Researcher: How does a nanobody grip a surface where arginines and aspartates lie close to hydrophobic side chains? Covering a charge costs it its water, so the binder has to offer something in return. The target is a halobacterial output domain-containing protein from Haloferax.

Target sequence: MEPNPVPGPNGPDDDVSATFDWSSVRPSTAVVDVYAVATNQEPSVLDPLFDFIDPDALDTLVRSSVSASADGVAVSFTFADRRITVDSSGSVVVGKETTQA

Starting nanobody: QVQLVESGGGLVQAGGSLRLSCAASRSDVNIYAMGWYRQAPGKQRELVADIYSSGNTYYADSVKGRFTIARDNAKNTAYLQMNSLKPEDTAVYYCNAEIFERGRKELWGQGTQVTVSS

Structure prediction before any mutation:
Amino acid sequence: MEPNPVPGPNGPDDDVSATFDWSSVRPSTAVVDVYAVATNQEPSVLDPLFDFIDPDALDTLVRSSVSASADGVAVSFTFADRRITVDSSGSVVVGKETTQA
Amino acid sequence: QVQLVESGGGLVQAGGSLRLSCAASRSDVNIYAMGWYRQAPGKQRELVADIYSSGNTYYADSVKGRFTIARDNAKNTAYLQMNSLKPEDTAVYYCNAEIFERGRKELWGQGTQVTVSS
């Protein structure tokens, strides 16, 4: 695993975050990659992102904000056992393990 | 096992055109997204264009209006029409595909050299 995100999982109380250039990587690809790092898993063994959010819709929303302002788009959703926040500025945050849906 | 087979690269004069193709080796798999990235010597790989199974497309700003991506879902094949080529388009172009089966599987082509001479 060679992520640009923060190396390795921290304790269960730490968010895992990274910043991406949406001109270089799909937002949906980035979400799965950061989640894989956060959970110390390979992307190929994860539940499909499709089960939790439409990746086409996610990419479209995050990429559709061409605004260079703070009025960009942010999307939050639950991917398996973690809360995800991704925004048009390039930020992906994978929250702590949740104990509830 | 699914592989991506790329074709269509080559040498072309500035202002010319090329058409890249990327075919999945099996037509019976669902490929959620297909696209191209490119990498010039000494630079990071950059997204050029994406097309989703829905038909939605995305283009890097540097190629908008000059490149068109399309796909034939029946053949699991994507095409990148590159018009009005410039020397700065010179790069190795890599096809990429995402398949959702159990988890995400990301596939990459071998890369196709595109060289645009002035």

Modeller: Every structure and binding effect here is a prediction, and none of these binders has been made or assayed. Numbering runs sequentially along each chain, without an antibody scheme. In the starting model, the binder's Asp50 and Glu98 pair with target Arg26, and Asp50 also reaches Arg63. CDR2 meets the target's Asp56 and Asp59, while binder aromatics cover its Phe50 and Pro55. Each variant is compared with the template, the best design up to that point.

Researcher: What does Ser54Val do in the binder's CDR2?

Modeller: It is expected to reduce affinity. The serine donates a hydrogen bond to target Asp56, whereas valine has no hydroxyl and hardly reaches that residue. The carboxylate probably misses its polar partner. The starting design remains the template.

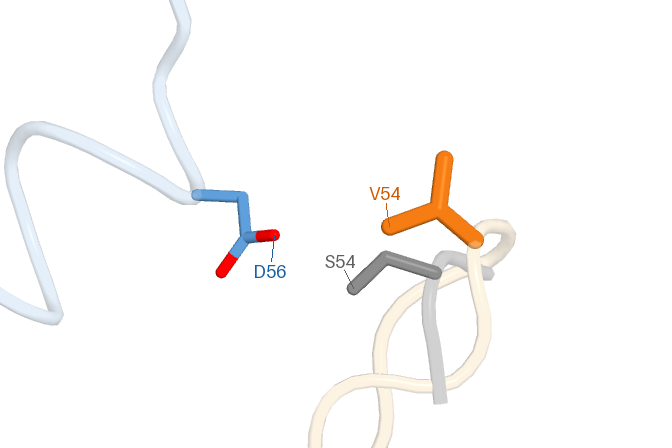
Ser54Val beside target Asp56, with the old side chain in gray, the new one in orange and target residues in blue. These views use one predicted model apiece and draw its polar contacts as dashes; a bond that most other predictions lack is treated as absent in the text.

Researcher: And Phe100Tyr, in CDR3?

Modeller: This mutation is predicted to improve binding, and it enters the template. Phenylalanine rests against target Phe50; tyrosine keeps that contact and adds Pro48. The binder's Arg104 also gains packing on target Pro43 and a backbone hydrogen bond with Ser44. No hydrogen bond appears for the new hydroxyl, so the benefit may come from a better-seated loop.

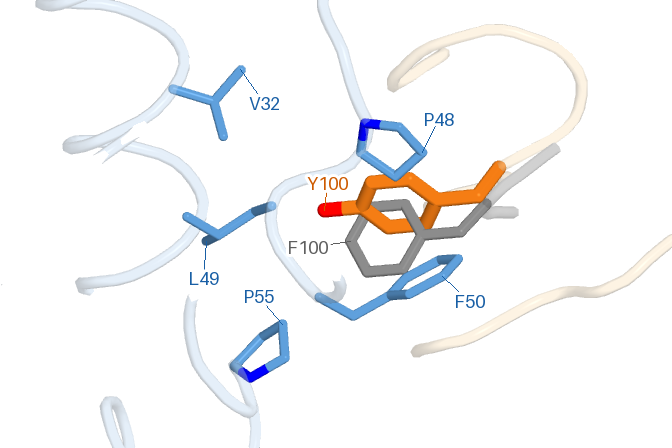
Phe100Tyr with target Val32, Pro48, Leu49, Phe50 and Pro55.

Researcher: How does Tyr52Phe/Tyr58Asn fare in CDR2?

Modeller: The pair is predicted to be strongly deleterious. In the template, Tyr52 lies against target Asp56 and Asp59 and hydrogen-bonds to Asp59 and Arg63, while Tyr58 leans on Arg63. The variant gives up the hydroxyl at 52 and the ring at 58, and has no reliable bound structure. Either loss could be responsible.

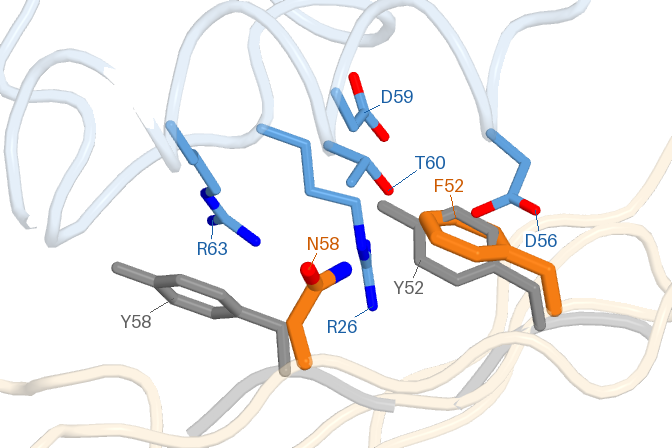
Tyr52Phe/Tyr58Asn with target Arg26, Asp56, Asp59, Thr60 and Arg63.

Researcher: What about Tyr58Asn/Tyr100Phe?

Modeller: Affinity is expected to fall sharply, and the binder's placement becomes uncertain. Restoring Phe100 gives up the tyrosine that covers target Pro48 and Phe50, but it also makes this variant simply the starting design with Asn58. Since the start has a defined pose, the evidence points to position 58. Asparagine probably cannot replace a broad ring against target Arg63.

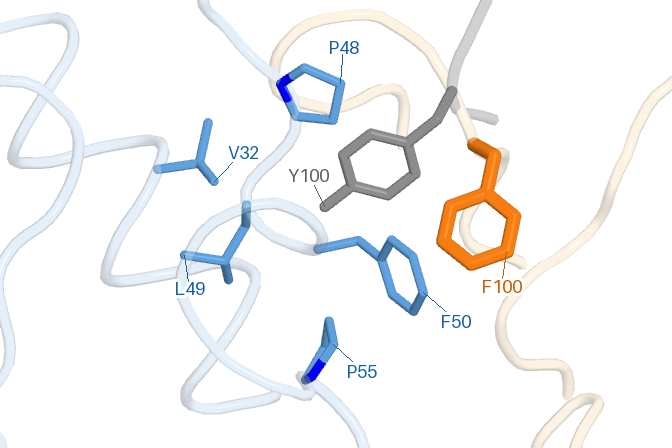
The Tyr100Phe mutation with target Val32, Pro48, Leu49, Phe50 and Pro55.

Researcher: What happens with Tyr58Gln/Gly103Trp, spanning CDR2 and CDR3?

Modeller: Together they are predicted to impair binding severely. Glutamine removes the ring from target Arg63, and tryptophan replaces a glycine whose backbone hydrogen-bonds to target Ser44. Such a close approach may depend on glycine's size or flexibility. No trustworthy complex emerges, and the two effects cannot be separated.

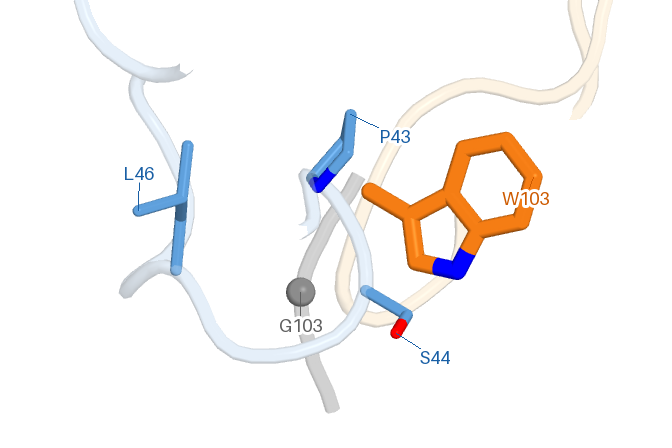
The Gly103Trp mutation near target Pro43, Ser44 and Leu46.

Researcher: Take Tyr32Arg/Ser54Val, in CDR1 and CDR2.

Modeller: That combination is predicted to be very harmful. The template's Tyr32 packs against target Pro55 and Asp56, with hydrogen bonds to Asp54 and the Asp56 backbone. Ser54Val alone, on the starting design, removes its bond to Asp56 yet still gives a defined complex, which this variant lacks. Arginine therefore probably adds damage: despite the nearby acids, its charge seems a poor substitute for the ring.

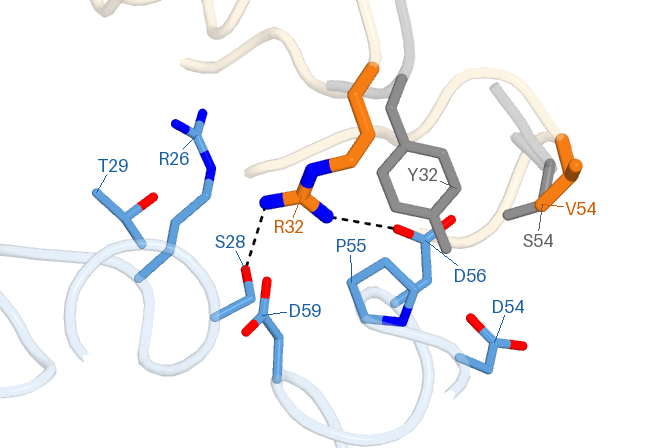
Tyr32Arg/Ser54Val with target Arg26, Ser28, Thr29, Asp54, Pro55, Asp56 and Asp59.

Researcher: What comes of Met34Val/Gly35Met, at the end of CDR1?

Modeller: The variant is expected to reduce affinity. Both original residues only graze target Arg26. Val34 makes no persistent contact, and Met35 now packs against the arginine, but binder Asp50 loses its packing and salt bridge there, and Asn96 loses its hydrogen bond. Methionine may be crowding Arg26 away from its polar partners, though the valine could contribute.

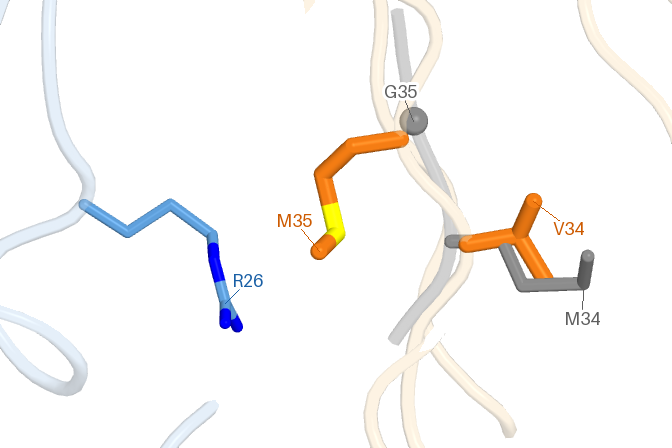
Met34Val/Gly35Met beside target Arg26.

Researcher: And the neighboring Ala33Asn?

Modeller: The prediction is that it impairs binding. Alanine scarcely reaches target Arg26, and asparagine packs against it, while binder Arg104 loses its contact with target Pro43. The amide gains no hydrogen bond, so it may be covered without compensation. The template still differs from the start only by Phe100Tyr.

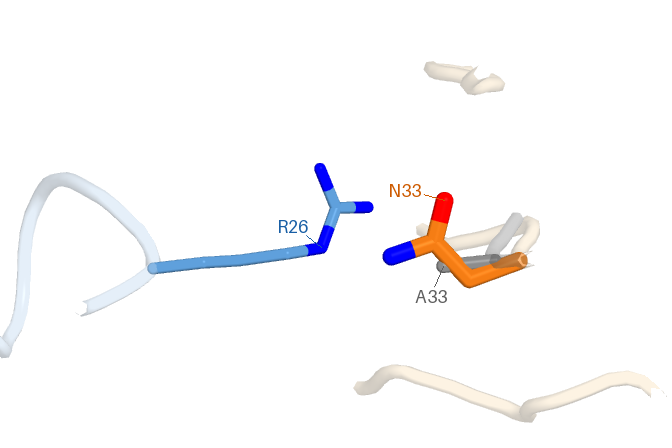
Ala33Asn beside target Arg26.

Researcher: What does Met34Trp do?

Modeller: It is expected to enhance affinity, and it joins the template. Where methionine only brushes target Arg26, Trp34 hydrogen-bonds to it through the binder's backbone. This side chain usually points into a nanobody's core, so the indole may act indirectly, adjusting how CDR1 presents its main chain.

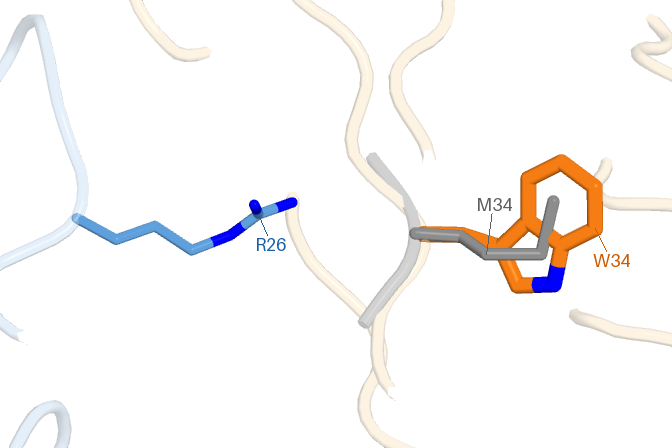
Met34Trp beside target Arg26.

Researcher: How about Asp50Glu, in CDR2?

Modeller: A large loss of affinity is expected. Binder Asp50 packs against target Arg26 and forms salt bridges with it and Arg63. Glutamate keeps the charge, yet the complex can no longer be modelled with confidence. The extra methylene plausibly carries the carboxylate past the spot where it can serve both arginines.

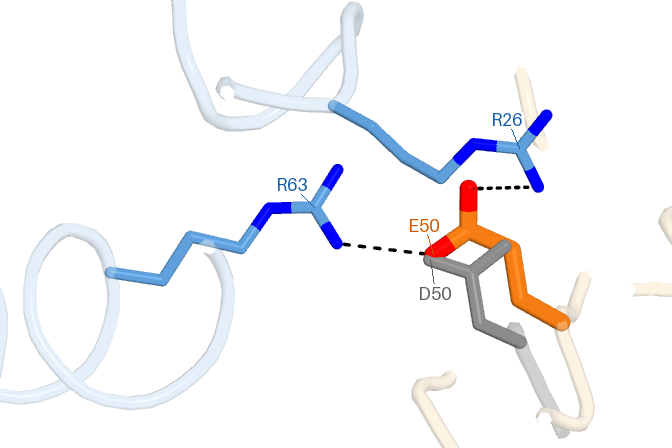
Asp50Glu with target Arg26 and Arg63.

Researcher: What is the outcome for Tyr32Leu/Tyr100Phe?

Modeller: It is predicted to be highly deleterious, with no dependable binding geometry. In this template, Tyr32 covers target Pro55 and hydrogen-bonds to Asp54 and the Asp56 backbone, while Tyr100 covers Pro48, Leu49 and Phe50. Phe100 is compatible with a defined pose in the starting design, which casts suspicion on leucine and its lack of a flat face. Both mutations may contribute, though.

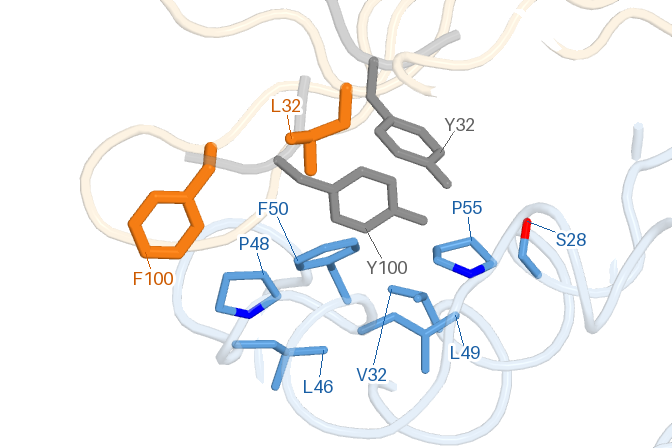
Tyr32Leu/Tyr100Phe with target Ser28, Val32, Leu46, Pro48, Leu49, Phe50 and Pro55.

Researcher: Consider Ala33Val/Ile99Val, in CDR1 and CDR3.

Modeller: These are predicted to be beneficial, and both are carried forward. Val33 packs against target Arg26, which alanine hardly reaches, although the backbone bond from binder Trp34 to Arg26 disappears. Neither residue at 99 holds a steady target contact. Unlike asparagine, valine can meet the arginine without burying a polar group. That is an attractive explanation, but an indirect effect from Val99 remains possible.

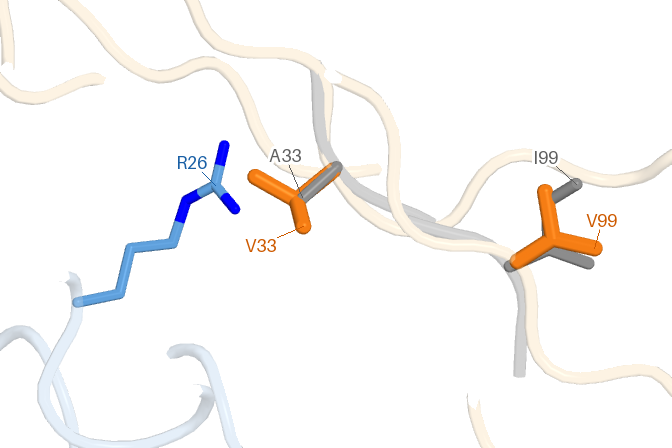
Ala33Val/Ile99Val with target Arg26.

Researcher: From there, what does Val33Gln do?

Modeller: It is predicted to impair binding markedly. Glutamine still packs on target Arg26, and binder Tyr37 gains a hydrogen bond to that arginine. However, binder Tyr100 loses target Pro48 and Leu49, and binder Arg104 loses its bond to the target's Thr29 backbone. The longer, polar side chain may shift the binder enough to loosen CDR3. Val33 stays.

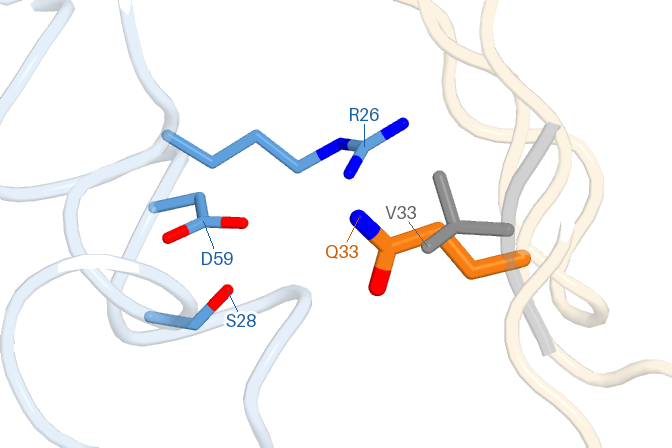
Val33Gln with target Arg26, Ser28 and Asp59.

Researcher: And Gly35Tyr?

Modeller: This one is predicted to be very harmful. Glycine makes only glancing contact with target Arg26, and with tyrosine no convincing complex forms. Taken with the Met35 variant, this suggests that the absence of a side chain leaves room the arginine needs.

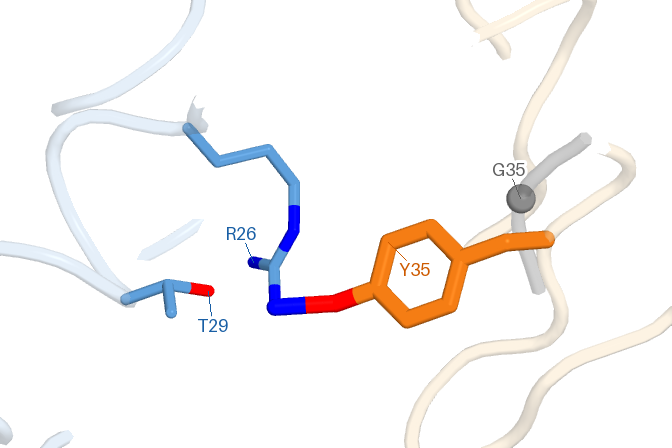
Gly35Tyr with target Arg26 and Thr29.

Researcher: What about Ser54Leu/Gly103Asn?

Modeller: The pair is expected to reduce affinity greatly, leaving the bound arrangement unresolved. Leucine cannot supply serine's hydrogen bond to target Asp56, and asparagine may disturb the backbone contact between Gly103 and target Ser44. Gly103 is never mutated alone, so its share is uncertain.

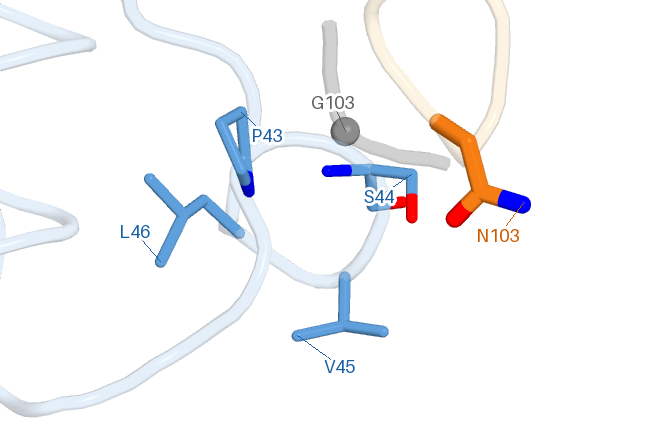
The Gly103Asn mutation near target Pro43, Ser44, Val45 and Leu46.

Researcher: How does Tyr100Arg compare with the template?

Modeller: It is predicted to be deleterious. Tyrosine spans target Pro48, Leu49 and Phe50, while arginine retains only Phe50. A flexible, charged chain probably covers this hydrophobic patch less well than a ring, so Tyr100 is kept.

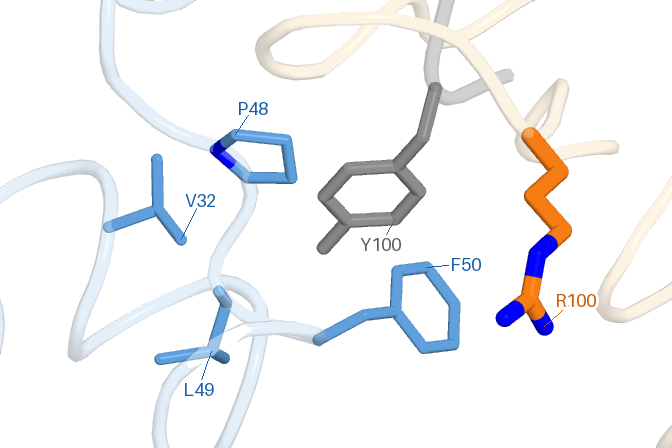
Tyr100Arg with target Val32, Pro48, Leu49 and Phe50.

Researcher: And Tyr32Phe/Arg104Tyr, in CDR1 and CDR3?

Modeller: The combination is predicted to be helpful and becomes the template. Phe32 gives up tyrosine's hydrogen bonds to target Asp54 and the Asp56 backbone, but packs on Pro55 and Asp56. Tyr104 keeps arginine's packing on target Val32 and Pro43, losing the salt bridge to Asp33 and the bonds to the Thr29 and Pro43 backbones. Elsewhere, binder Gln44 gains a hydrogen bond to target Ser24, and Tyr100 reaches target Pro55. Ring packing may matter more here than the lost polar contacts, though neither mutation can be credited alone.

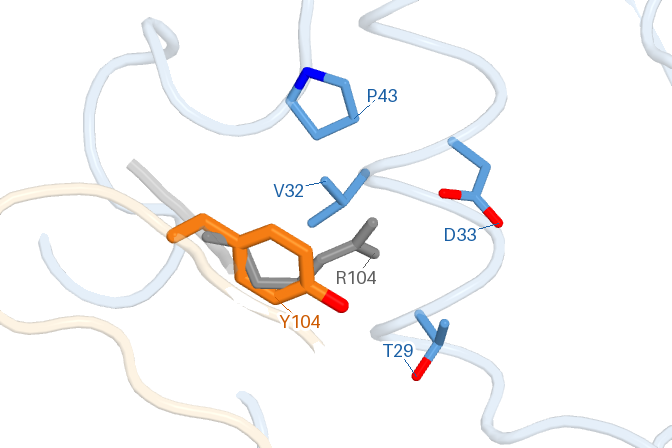
The Arg104Tyr mutation with target Thr29, Val32, Asp33 and Pro43.

Researcher: Which design comes out best overall?

Modeller: That last template, carrying Tyr32Phe/Ala33Val/Met34Trp/Ile99Val/Phe100Tyr/Arg104Tyr. It is predicted to bind far better than the start, with a confidently modelled interface.

Final sequence: QVQLVESGGGLVQAGGSLRLSCAASRSDVNIFVWGWYRQAPGKQRELVADIYSSGNTYYADSVKGRFTIARDNAKNTAYLQMNSLKPEDTAVYYCNAEVYERGYKELWGQGTQVTVSS

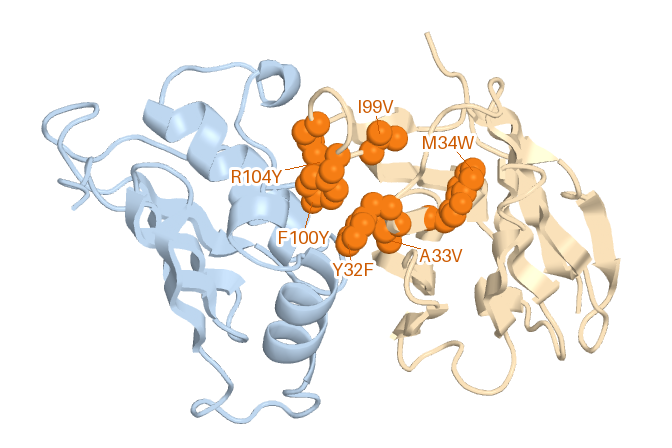
The final complex, with the target in pale blue, the binder in pale orange and side chains that differ from the start as orange spheres.

Researcher: So what does this target want from a binder?

Modeller: The predictions favor a closely fitted polar setting for target Arg26: the binder's short Asp50, which also pairs with Arg63, supported by Asn96 and Glu98. Nearby they favor a small nonpolar residue at 33, tryptophan at 34 and glycine at 35. Along the target's Asp56 to Arg63 stretch, they favor hydrogen bonding from binder Tyr52, Ser54 and Asn56, with Tyr58's ring against Arg63. Framework residues add hydrogen bonds to target Ser23 and Ser24.

For the hydrophobic surfaces they favor aromatics: binder Phe32 on target Pro55, Tyr100 on Leu49, Phe50 and Pro55, and Tyr104 on Val32 and Pro43. They argue against lengthening Asp50, filling position 35, placing amides at 33, making 54 hydrophobic, or removing the rings at 32, 58 and 100. Keeping Gly103 also looks prudent, although that advice, like the advice for 32, 52 and 104, rests on paired mutations.